Researcher: The target is a bacterial RadC-like JAB domain-containing protein: MFELKFEDKVKVWKDLRTNLETHPRPFEALLHFVSKLPRSSSKTNAWDPKAKIEPWHLIEKDAFTEYEIAQLTAYTLQLTDRFCSSQIEIHISKETKKSILLYLVTVDNFIVIGYNNGITTVEELPTTVVSQKIYKMPTLN

The starting antibody Fv, numbered sequentially along each chain, is: VH: QVQLVESGGGLVKPGGSLRLSCAASGFTFDDYVMTWIRQAPGQGLEWVSYIFVDGSWTYYADSVKGRFTISRDNAKNSLFLQMNSLRVEDTAVYYCARDDLDIGLDVWGQGTTVTVSS VL: DIQMTQSPSSLSASVGDRVTITCRASQSIRRYVNWYQQKPGKAPKLLIYAASTLQSGVPSRFSGSGSGTDFTLTISSLQPEDFATYYCQQIYDSPKTTFGQGTRLEIK

In silico complex, binder last:
């Protein structure tokens, strides 16, 4: 995707969203897709609401910060009929044992995407992972 | 040409350890989730362990949790299962299987036999 | 965990018969069921995924149906090479997965 023209990036992203509509393992499929995206060493100030990127600008990028991966994950789910009504949140969380920040996406306060680059549940998330800031994704029309 | 080949099975006493290997060829290994499935003599299939495409996310059946460790080396197209504190009930044929997320376990190895006997 | 219960445990049938094997999940798993065939001494082979989709290279006499909790594998005209054990698998709560206990199909 990162080597494509904008029109082709849009098509690849739309094909992903179409596949998620009936996918048996939609969160794993989404995680697999984002795991292939090039990562940026740049830092985004995720605490600043003005750092929010609109979906079209985000998909146009050639490399992604960890926060931008979380944003893309959340937008991808929102833009499906399957998950458009789900409660989707981005959590800036701290792993207190390691003093590192994590960018987690929650779905319906049950599924957690991005912990150890995997999928878990709110119940199974270690108590040492503490949410510091929550962005509740607004309903898209 | 898509192929998975297990090795490392054998006879071991209870409490012992074994390391299973699975060599993959004919496909892009790091595009696939990998799993271990076992089958005790005369019994059905039992899922054992799961490892995500990049190796960063693993999951285990309750019966092996804390005793078995799955790992992969994507540069060497290899999957591993370290089995510690082996019990008689771990006796089985162990299969590695490729998991295509769109499909399921679409390619299996021939299996390697682990016998845990006192 | 999601339990998968197959029936029957074993079945005898003649060449040319229509054979039906069922699988019941302990909760709704939509259509996220796969079916496998295992011949003696061999690894399992995927036949059907997503309840009803035939894997490439699988003969068209095999079909799958169902959604929710009840699923079937059907062989429309049994062939001698279909002697095997058949397993269903749920992939609804991946990475966890469970198989049915198996159905052994014997040719009369």
């Amino acid at each position: 995707m990162f080597e494509l023209k904008f029109e082709d990036k849009v098509k690849v992203w739309k094909d992903l969203r179409t596949n998620l509509e009936t996918h048996p393992r939609p969160f794993e499929a989404l995680l697999h897709f984002v795991s292939k995206l090039p990562r940026s060493s740049s830092k985004t100030n995720a605490w600043d609401p003005k750092a929010k990127i609109e979906p079209w600008h985000l998909i146009e990028k050639d490399a992604f910060t960890e926060y931008e991966i979380a944003q893309l994950t959340a937008y991808t789910l929102q833009l499906t009929d399957r998950f458009c009504s789900s409660q989707i949140e981005i959590h800036i969380s701290k792993e207190t044992k390691k003093s590192i920040l994590l960018y987690l996406v929650t779905v319906d306060n049950f599924i957690v995407i991005g912990y150890n680059n995997g999928i878990t549940t709110v119940e199974e998330l270690p108590t040492t992972v503490v949410s510091q800031k929550i962005y509740k994704m607004p309903t898209l029309n | 040409q898509v192929q998975l080949v297990e090795s490392g099975g054998g006879l071991v006493k209870p409490g012992g350890s074994l390391r299973l290997s699975c060599a993959a060829s004919g496909f892009t290994f790091d595009d696939y989730v990998m799993t271990w499935i076992r089958q005790a003599p005369g019994q059905g299939l039992e899922w054992v362990s799961y490892i995500f495409v990049d190796g960063s996310w693993t999951y285990y059946a309750d019966s092996v949790k804390g005793r078995f460790t799955i790992s992969r080396d994507n540069a060497k197209n290899s999957l591993f299962l370290q089995m510690n504190s082996l019990r008689v009930e771990d006796t089985a044929v162990y299969y590695c299987a490729r998991d295509d997320l769109d499909i399921g376990l679409d390619v299996w190895g021939q299996g390697t036999t682990v016998t845990v006997s006192s | 965990d999601i339990q998968m219960t197959q029936s029957p445990s074993s079945l005898s049938a003649s060449v040319g018969d229509r054979v039906t094997i069922t699988c019941r999940a302990s909760q709704s798993i939509r259509r996220y069921v796969n079916w496998y065939q295992q011949k003696p001494g061999k690894a399992p082979k995927l036949l059907i995924y997503a309840a009803s989709t035939l894997q490439s290279g699988v003969p068209s006499r095999f079909s799958g149906s169902g959604s929710g909790t009840d699923f079937t594998l059907t062989i429309s005209s049994l062939q001698p090479e279909d002697f095997a054990t058949y397993y269903c698998q749920q992939i609804y709560d991946s990475p966890k997965t469970t198989f049915g206990q198996g159905t052994r199909l014997e040719i009369k």

Modeller: Every structure and outcome here is computed, so "better" and "worse" reflect predictions rather than measured affinity.

Researcher: Heavy-chain Y50, in CDR-H2, hydrogen-bonds to target E28. If I introduce Y50->F, does predicted binding go down?

Modeller: Yes, it drops sharply, and no reliable pose emerges. Phenylalanine lacks only the hydroxyl, so that group's bond to the E28 carboxylate probably matters. The starting design remains the reference.

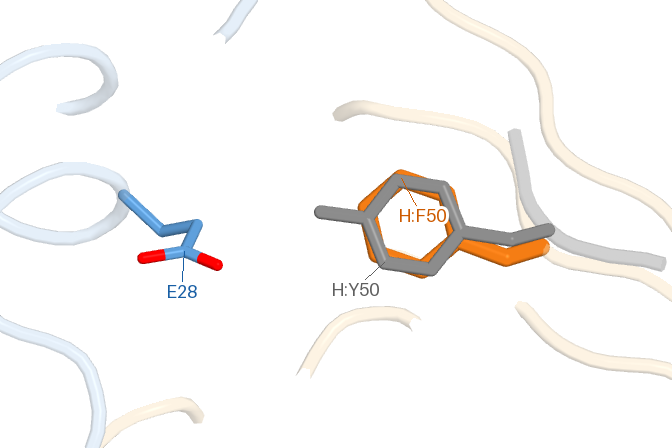
Heavy-chain Y50->F beside target E28, with the old side chain gray, the new one orange and the target blue. Here and below, any dashes link polar atoms that lie close in one sampled model; the text follows the consensus of the predictions, so the two can differ.

Researcher: Light-chain S94, in CDR-L3, rests against target R25 and hydrogen-bonds to E28. In which direction does S94->T push predicted binding?

Modeller: Steeply downward, leaving the pose uncertain. Threonine keeps a hydroxyl, but its extra methyl may crowd the site or turn that hydroxyl away.

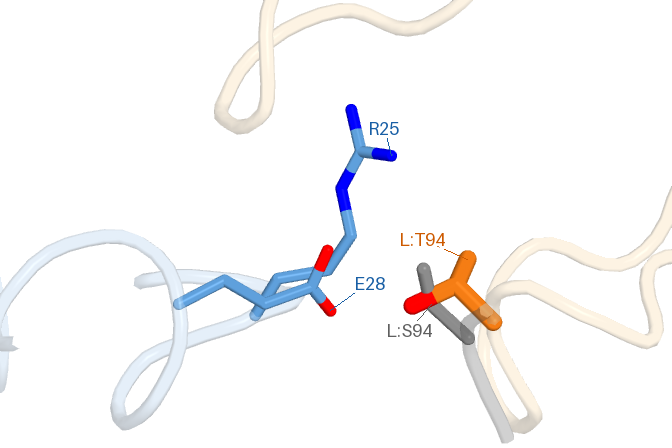
Light-chain S94->T, laid on the reference pose, with target R25 and E28.

Researcher: Heavy-chain S56 grazes target N116 and N117. Heavy-chain L101 lies against E28 and H32, its backbone bonding to R25, and light-chain R31 bonds to the T22 backbone. Does heavy-chain S56->Y/L101->S with light-chain R31->Y favour modelled binding or disfavour it?

Modeller: Disfavours it strongly, with no dependable complex. Losing leucine's nonpolar cover over the target helix could contribute, but the swaps can't be judged separately.

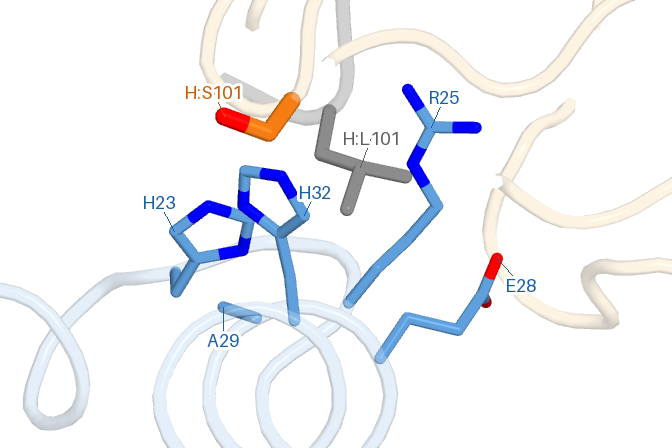
Heavy-chain L101->S, laid on the reference pose, with target R25, E28 and H32.

Researcher: Light-chain P95 only brushes target E28. How does P95->I look for binding?

Modeller: Very poor in the prediction, which can't place the antibody with confidence. So faint a contact hardly explains that. Proline may instead shape the loop that presents light-chain S94.

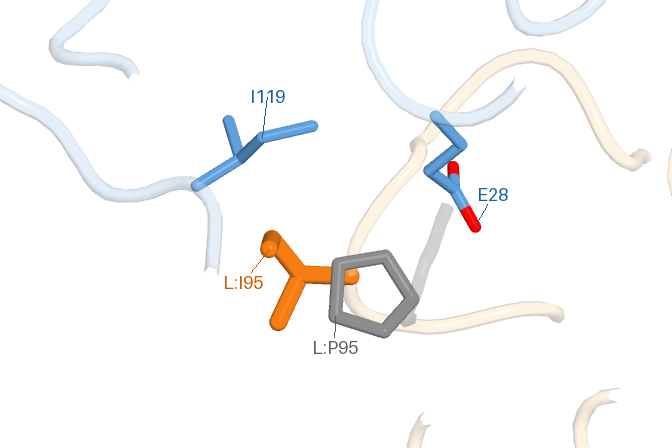
Light-chain P95->I, laid on the reference pose, with target E28 and I119.

Researcher: Heavy-chain S56 sits at the edge of target N116 and N117. With S56->N alone, does the antibody hold on any differently?

Modeller: Yes, it is predicted to hold far better, and this mutant becomes the reference. The asparagine still only skims those residues, but heavy-chain D54 gains a hydrogen bond to N117, while light-chain R31 loses its bond to T22. Asparagine may favour a CDR-H2 turn that positions D54.

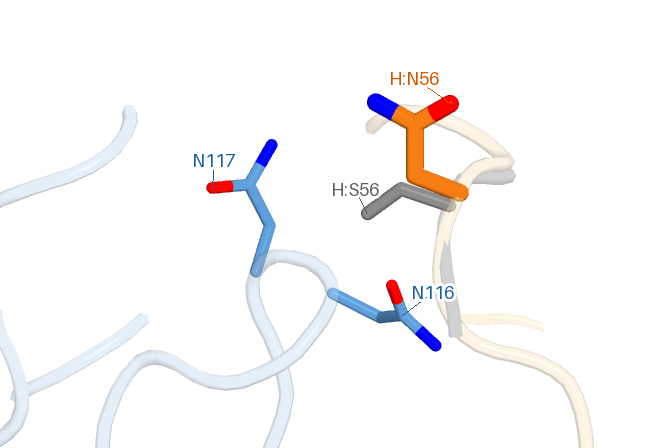
Heavy-chain S56->N near target N116 and N117.

Researcher: Light-chain I91 leans on target P24. Would I91->V be an affinity-maturing change?

Modeller: No, it erodes predicted affinity. Valine scarcely reaches P24 and R25. Light-chain S94 gains a hydrogen bond to R25, but heavy-chain D100 and L101 lose their backbone bonds to it. The shorter side chain may let that arginine shift unfavourably in this setting.

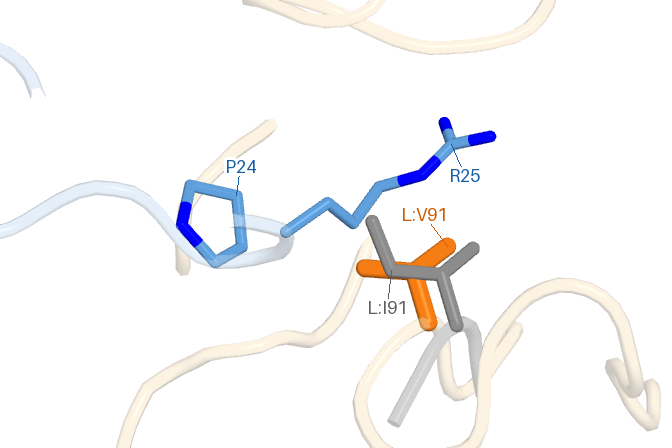
Light-chain I91->V with target P24 and R25.

Researcher: Heavy-chain D31, in CDR-H1, forms a salt bridge with target K36 and a backbone hydrogen bond with H32. If I introduce D31->R, does modelled binding go down?

Modeller: Yes, severely, and no trustworthy pose remains. The likely cause is a positive charge facing the lysine where a complementary negative one was.

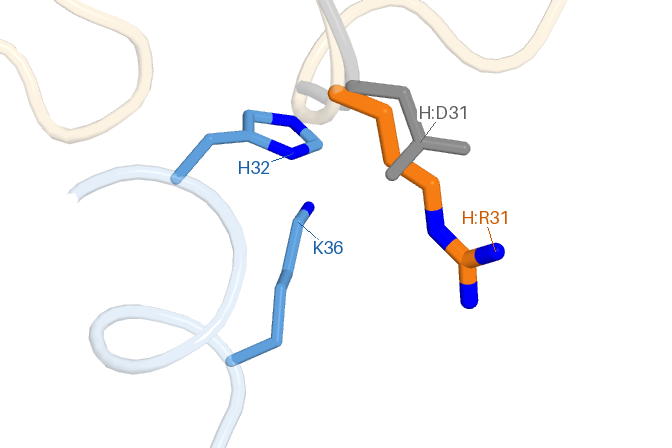
Heavy-chain D31->R, laid on the reference pose, with target H32 and K36.

Researcher: Heavy-chain F52 covers target L31 and H32, and heavy-chain I103 grazes R25. Light-chain Y32 lies against H23 and P24 and hydrogen-bonds to R82. Which way does heavy-chain F52->H/I103->Y with light-chain Y32->F push binding?

Modeller: Far downward in the prediction, with the pose unresolved. A more polar ring may suit L31 poorly, or tyrosine may crowd R25, but no swap is isolated.

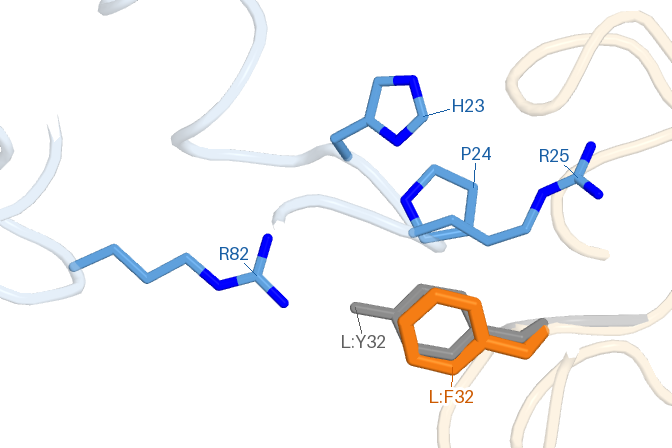
Light-chain Y32->F, laid on the reference pose, with target H23, P24, R25 and R82.

Researcher: Back to light-chain I91, against target P24. Does I91->L favour binding or disfavour it?

Modeller: Neither, the prediction suggests, so isoleucine stays. Leucine, like valine, only brushes P24 and R25, so looser packing alone can't explain valine's decline. Here the CDR-H3 backbone bonds to R25 survive, which may be the difference.

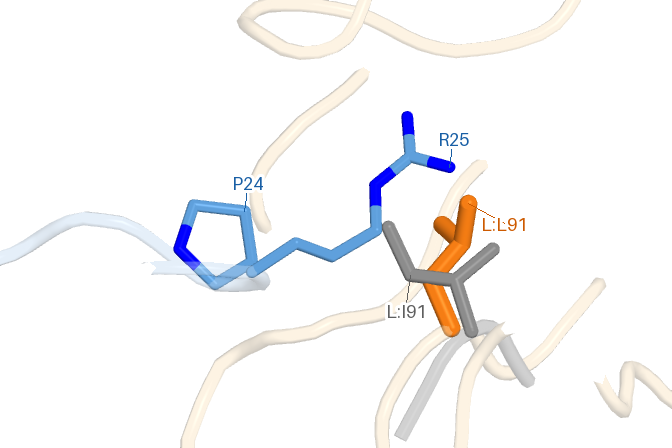
Light-chain I91->L with target P24 and R25.

Researcher: And light-chain Y32, touching target H23, P24 and R82? How does Y32->A look?

Modeller: Promising: predicted binding improves, making this the reference. Alanine keeps only the P24 contact. Light-chain I91 now also packs against R25, while heavy-chain V53 comes off H32. Removing the ring perhaps lets the target loop settle closer, and tyrosine's bond to R82 appears dispensable.

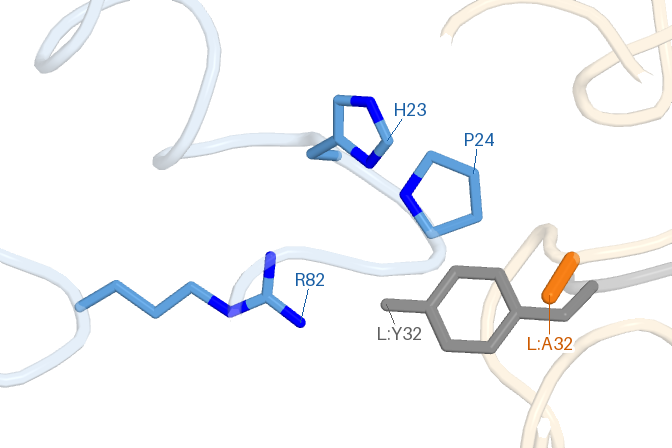
Light-chain Y32->A with target H23, P24 and R82.

Researcher: Light-chain I91 now meets both P24 and R25. With I91->V on this background, does the antibody hold on differently?

Modeller: Not really; the prediction is about the same, and the reference stands. Valine packs only against R25, and heavy-chain L101 loses its backbone bond to that arginine. The swap that hurt alongside light-chain Y32 is tolerated alongside A32, so its effect seems to depend on its neighbours.

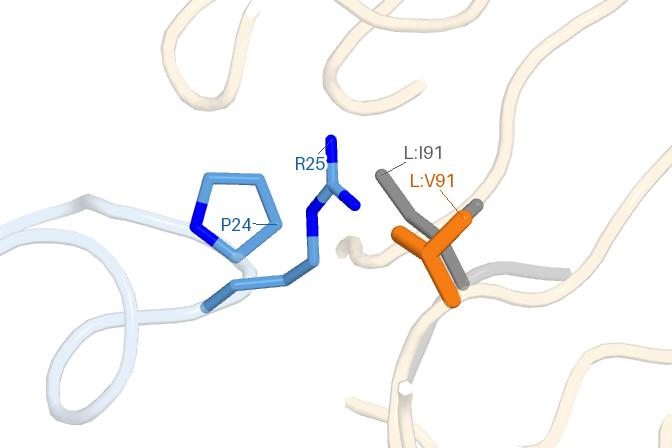
Light-chain I91->V with target P24 and R25.

Researcher: Heavy-chain F52 sits on target L31 and H32, heavy-chain G104 skims R25, and light-chain A32 touches P24. Would heavy-chain F52->Y/G104->W with light-chain A32->M mature affinity?

Modeller: No, predicted affinity falls a long way, and no convincing pose appears. Every swap adds bulk, so crowding is plausible, though I can't say where.

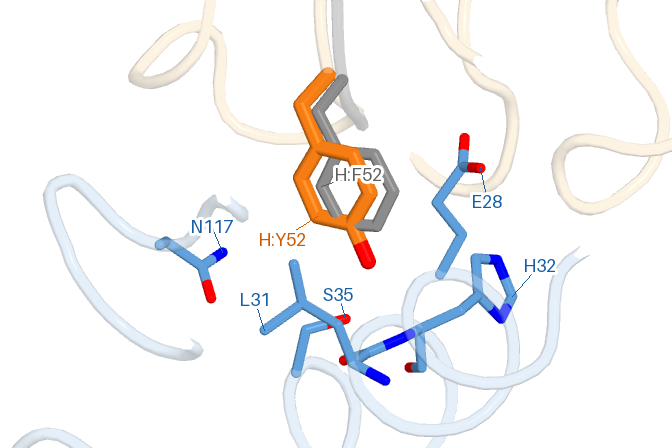
Heavy-chain F52->Y, laid on the reference pose, with target E28, L31, H32, S35 and N117.

Researcher: If I introduce light-chain I91->F, where isoleucine contacts target P24 and R25, does binding go down?

Modeller: No, it is predicted to hold steady, and isoleucine is kept. Phenylalanine packs against both residues, while light-chain A32 loses touch with P24. There seems to be room for a ring but no reward for it.

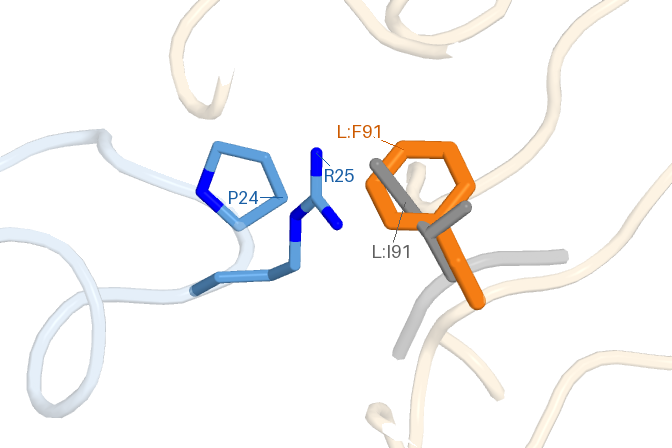
Light-chain I91->F with target P24 and R25.

Researcher: In the heavy chain, Y59 brushes target E124 and the D100 backbone bonds to R25. L101 packs against E28 and H32, its backbone bonding to H23 and R25. Where does Y59->W/D100->N/L101->F push predicted binding?

Modeller: Sharply downward. Most contacts persist and heavy-chain V53 regains H32, though F101 lacks the backbone bond to R25. That bond disappeared harmlessly before, so the contacts don't explain the drop. Removing a negative charge near R25 or adding bulk might.

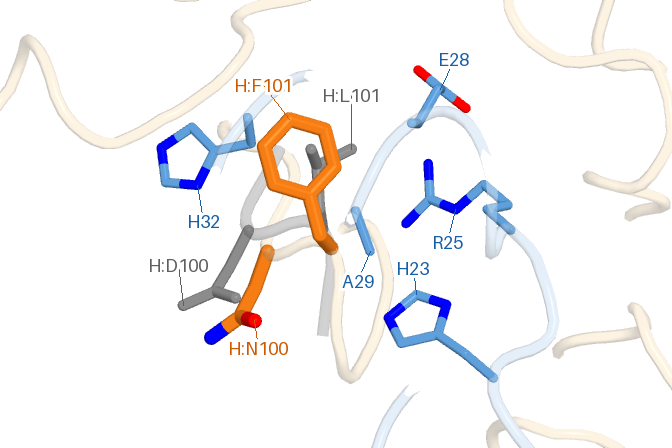
Heavy-chain D100->N/L101->F with target H23, R25, E28 and H32.

Researcher: Heavy-chain Y59 grazes target E124, light-chain R31 has no stable contact, and light-chain I91 meets P24 and R25. Does heavy-chain Y59->S with light-chain R31->N/I91->V favour binding or disfavour it?

Modeller: Favours it in the prediction, and all these swaps enter the reference. Heavy-chain S59 makes no lasting contact, and heavy-chain L101 loses its bond to R25. In the light chain, N31 hydrogen-bonds to the T22 backbone, V91 packs against R25, and A50 reaches P24. Valine alone was neutral, so the gain probably involves the other swaps, individually or in combination.

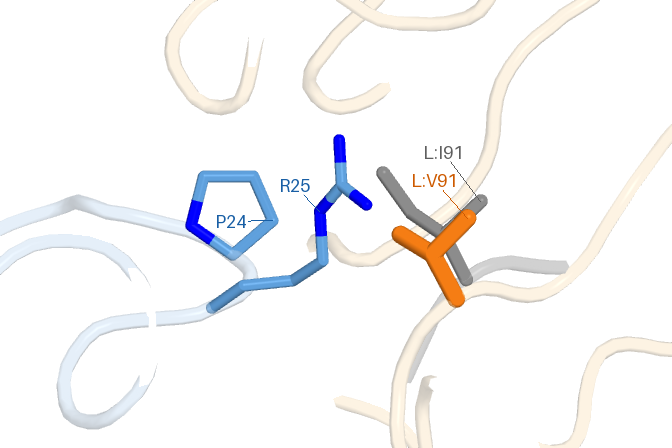
Light-chain I91->V with target P24 and R25.

Researcher: Heavy-chain D99, in CDR-H3, forms a salt bridge with target R25. How does D99->Q look?

Modeller: Poor; modelled binding deteriorates greatly and the pose becomes unreliable. Glutamine is longer and uncharged, so it probably can't replace the carboxylate paired with that arginine.

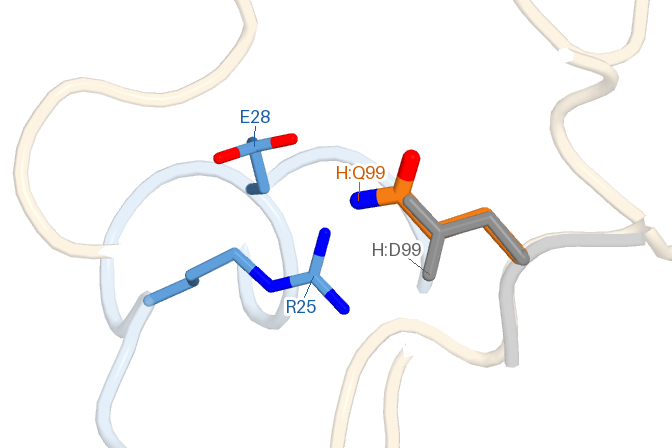
Heavy-chain D99->Q, laid on the reference pose, with target R25 and E28.

Researcher: Which design comes out best overall?

Modeller: The one carrying heavy-chain S56->N/Y59->S and light-chain R31->N/Y32->A/I91->V. It has a confidently modelled interface and is predicted to bind far better than the start: VH: QVQLVESGGGLVKPGGSLRLSCAASGFTFDDYVMTWIRQAPGQGLEWVSYIFVDGNWTSYADSVKGRFTISRDNAKNSLFLQMNSLRVEDTAVYYCARDDLDIGLDVWGQGTTVTVSS VL: DIQMTQSPSSLSASVGDRVTITCRASQSIRNAVNWYQQKPGKAPKLLIYAASTLQSGVPSRFSGSGSGTDFTLTISSLQPEDFATYYCQQVYDSPKTTFGQGTRLEIK

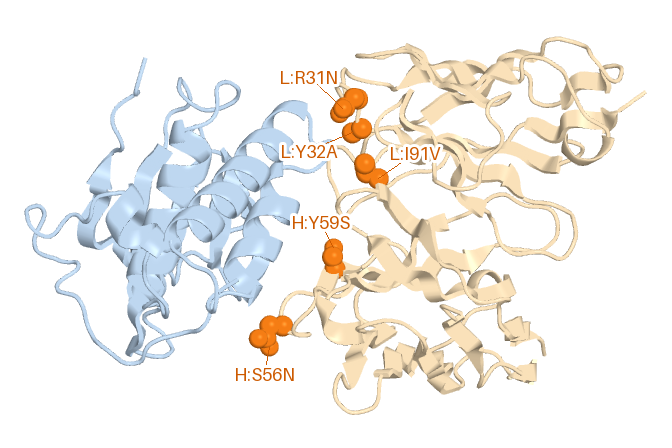
The final complex, with the target pale blue, the antibody pale orange and changed side chains as orange spheres.

Researcher: What does this target want from a binder?

Modeller: The predictions favour acidic partners for its basic residues: heavy-chain D99 for R25 and heavy-chain D31 for K36. Target E28 suits the hydroxyls of heavy-chain Y50 and light-chain S94, with light-chain P95 left in place. Heavy-chain F52, W57 and L101 provide nonpolar cover along E28, L31 and H32, though none was changed alone.

At the edges, the predictions favour heavy-chain N56, with D54 bonding to target N117, and a small light-chain residue 32 beside P24. Next to that alanine, light-chain position 91 accepts nonpolar side chains of varied size. They disfavour removing or reversing the paired charges, and even conservative swaps among E28's hydrogen-bond partners.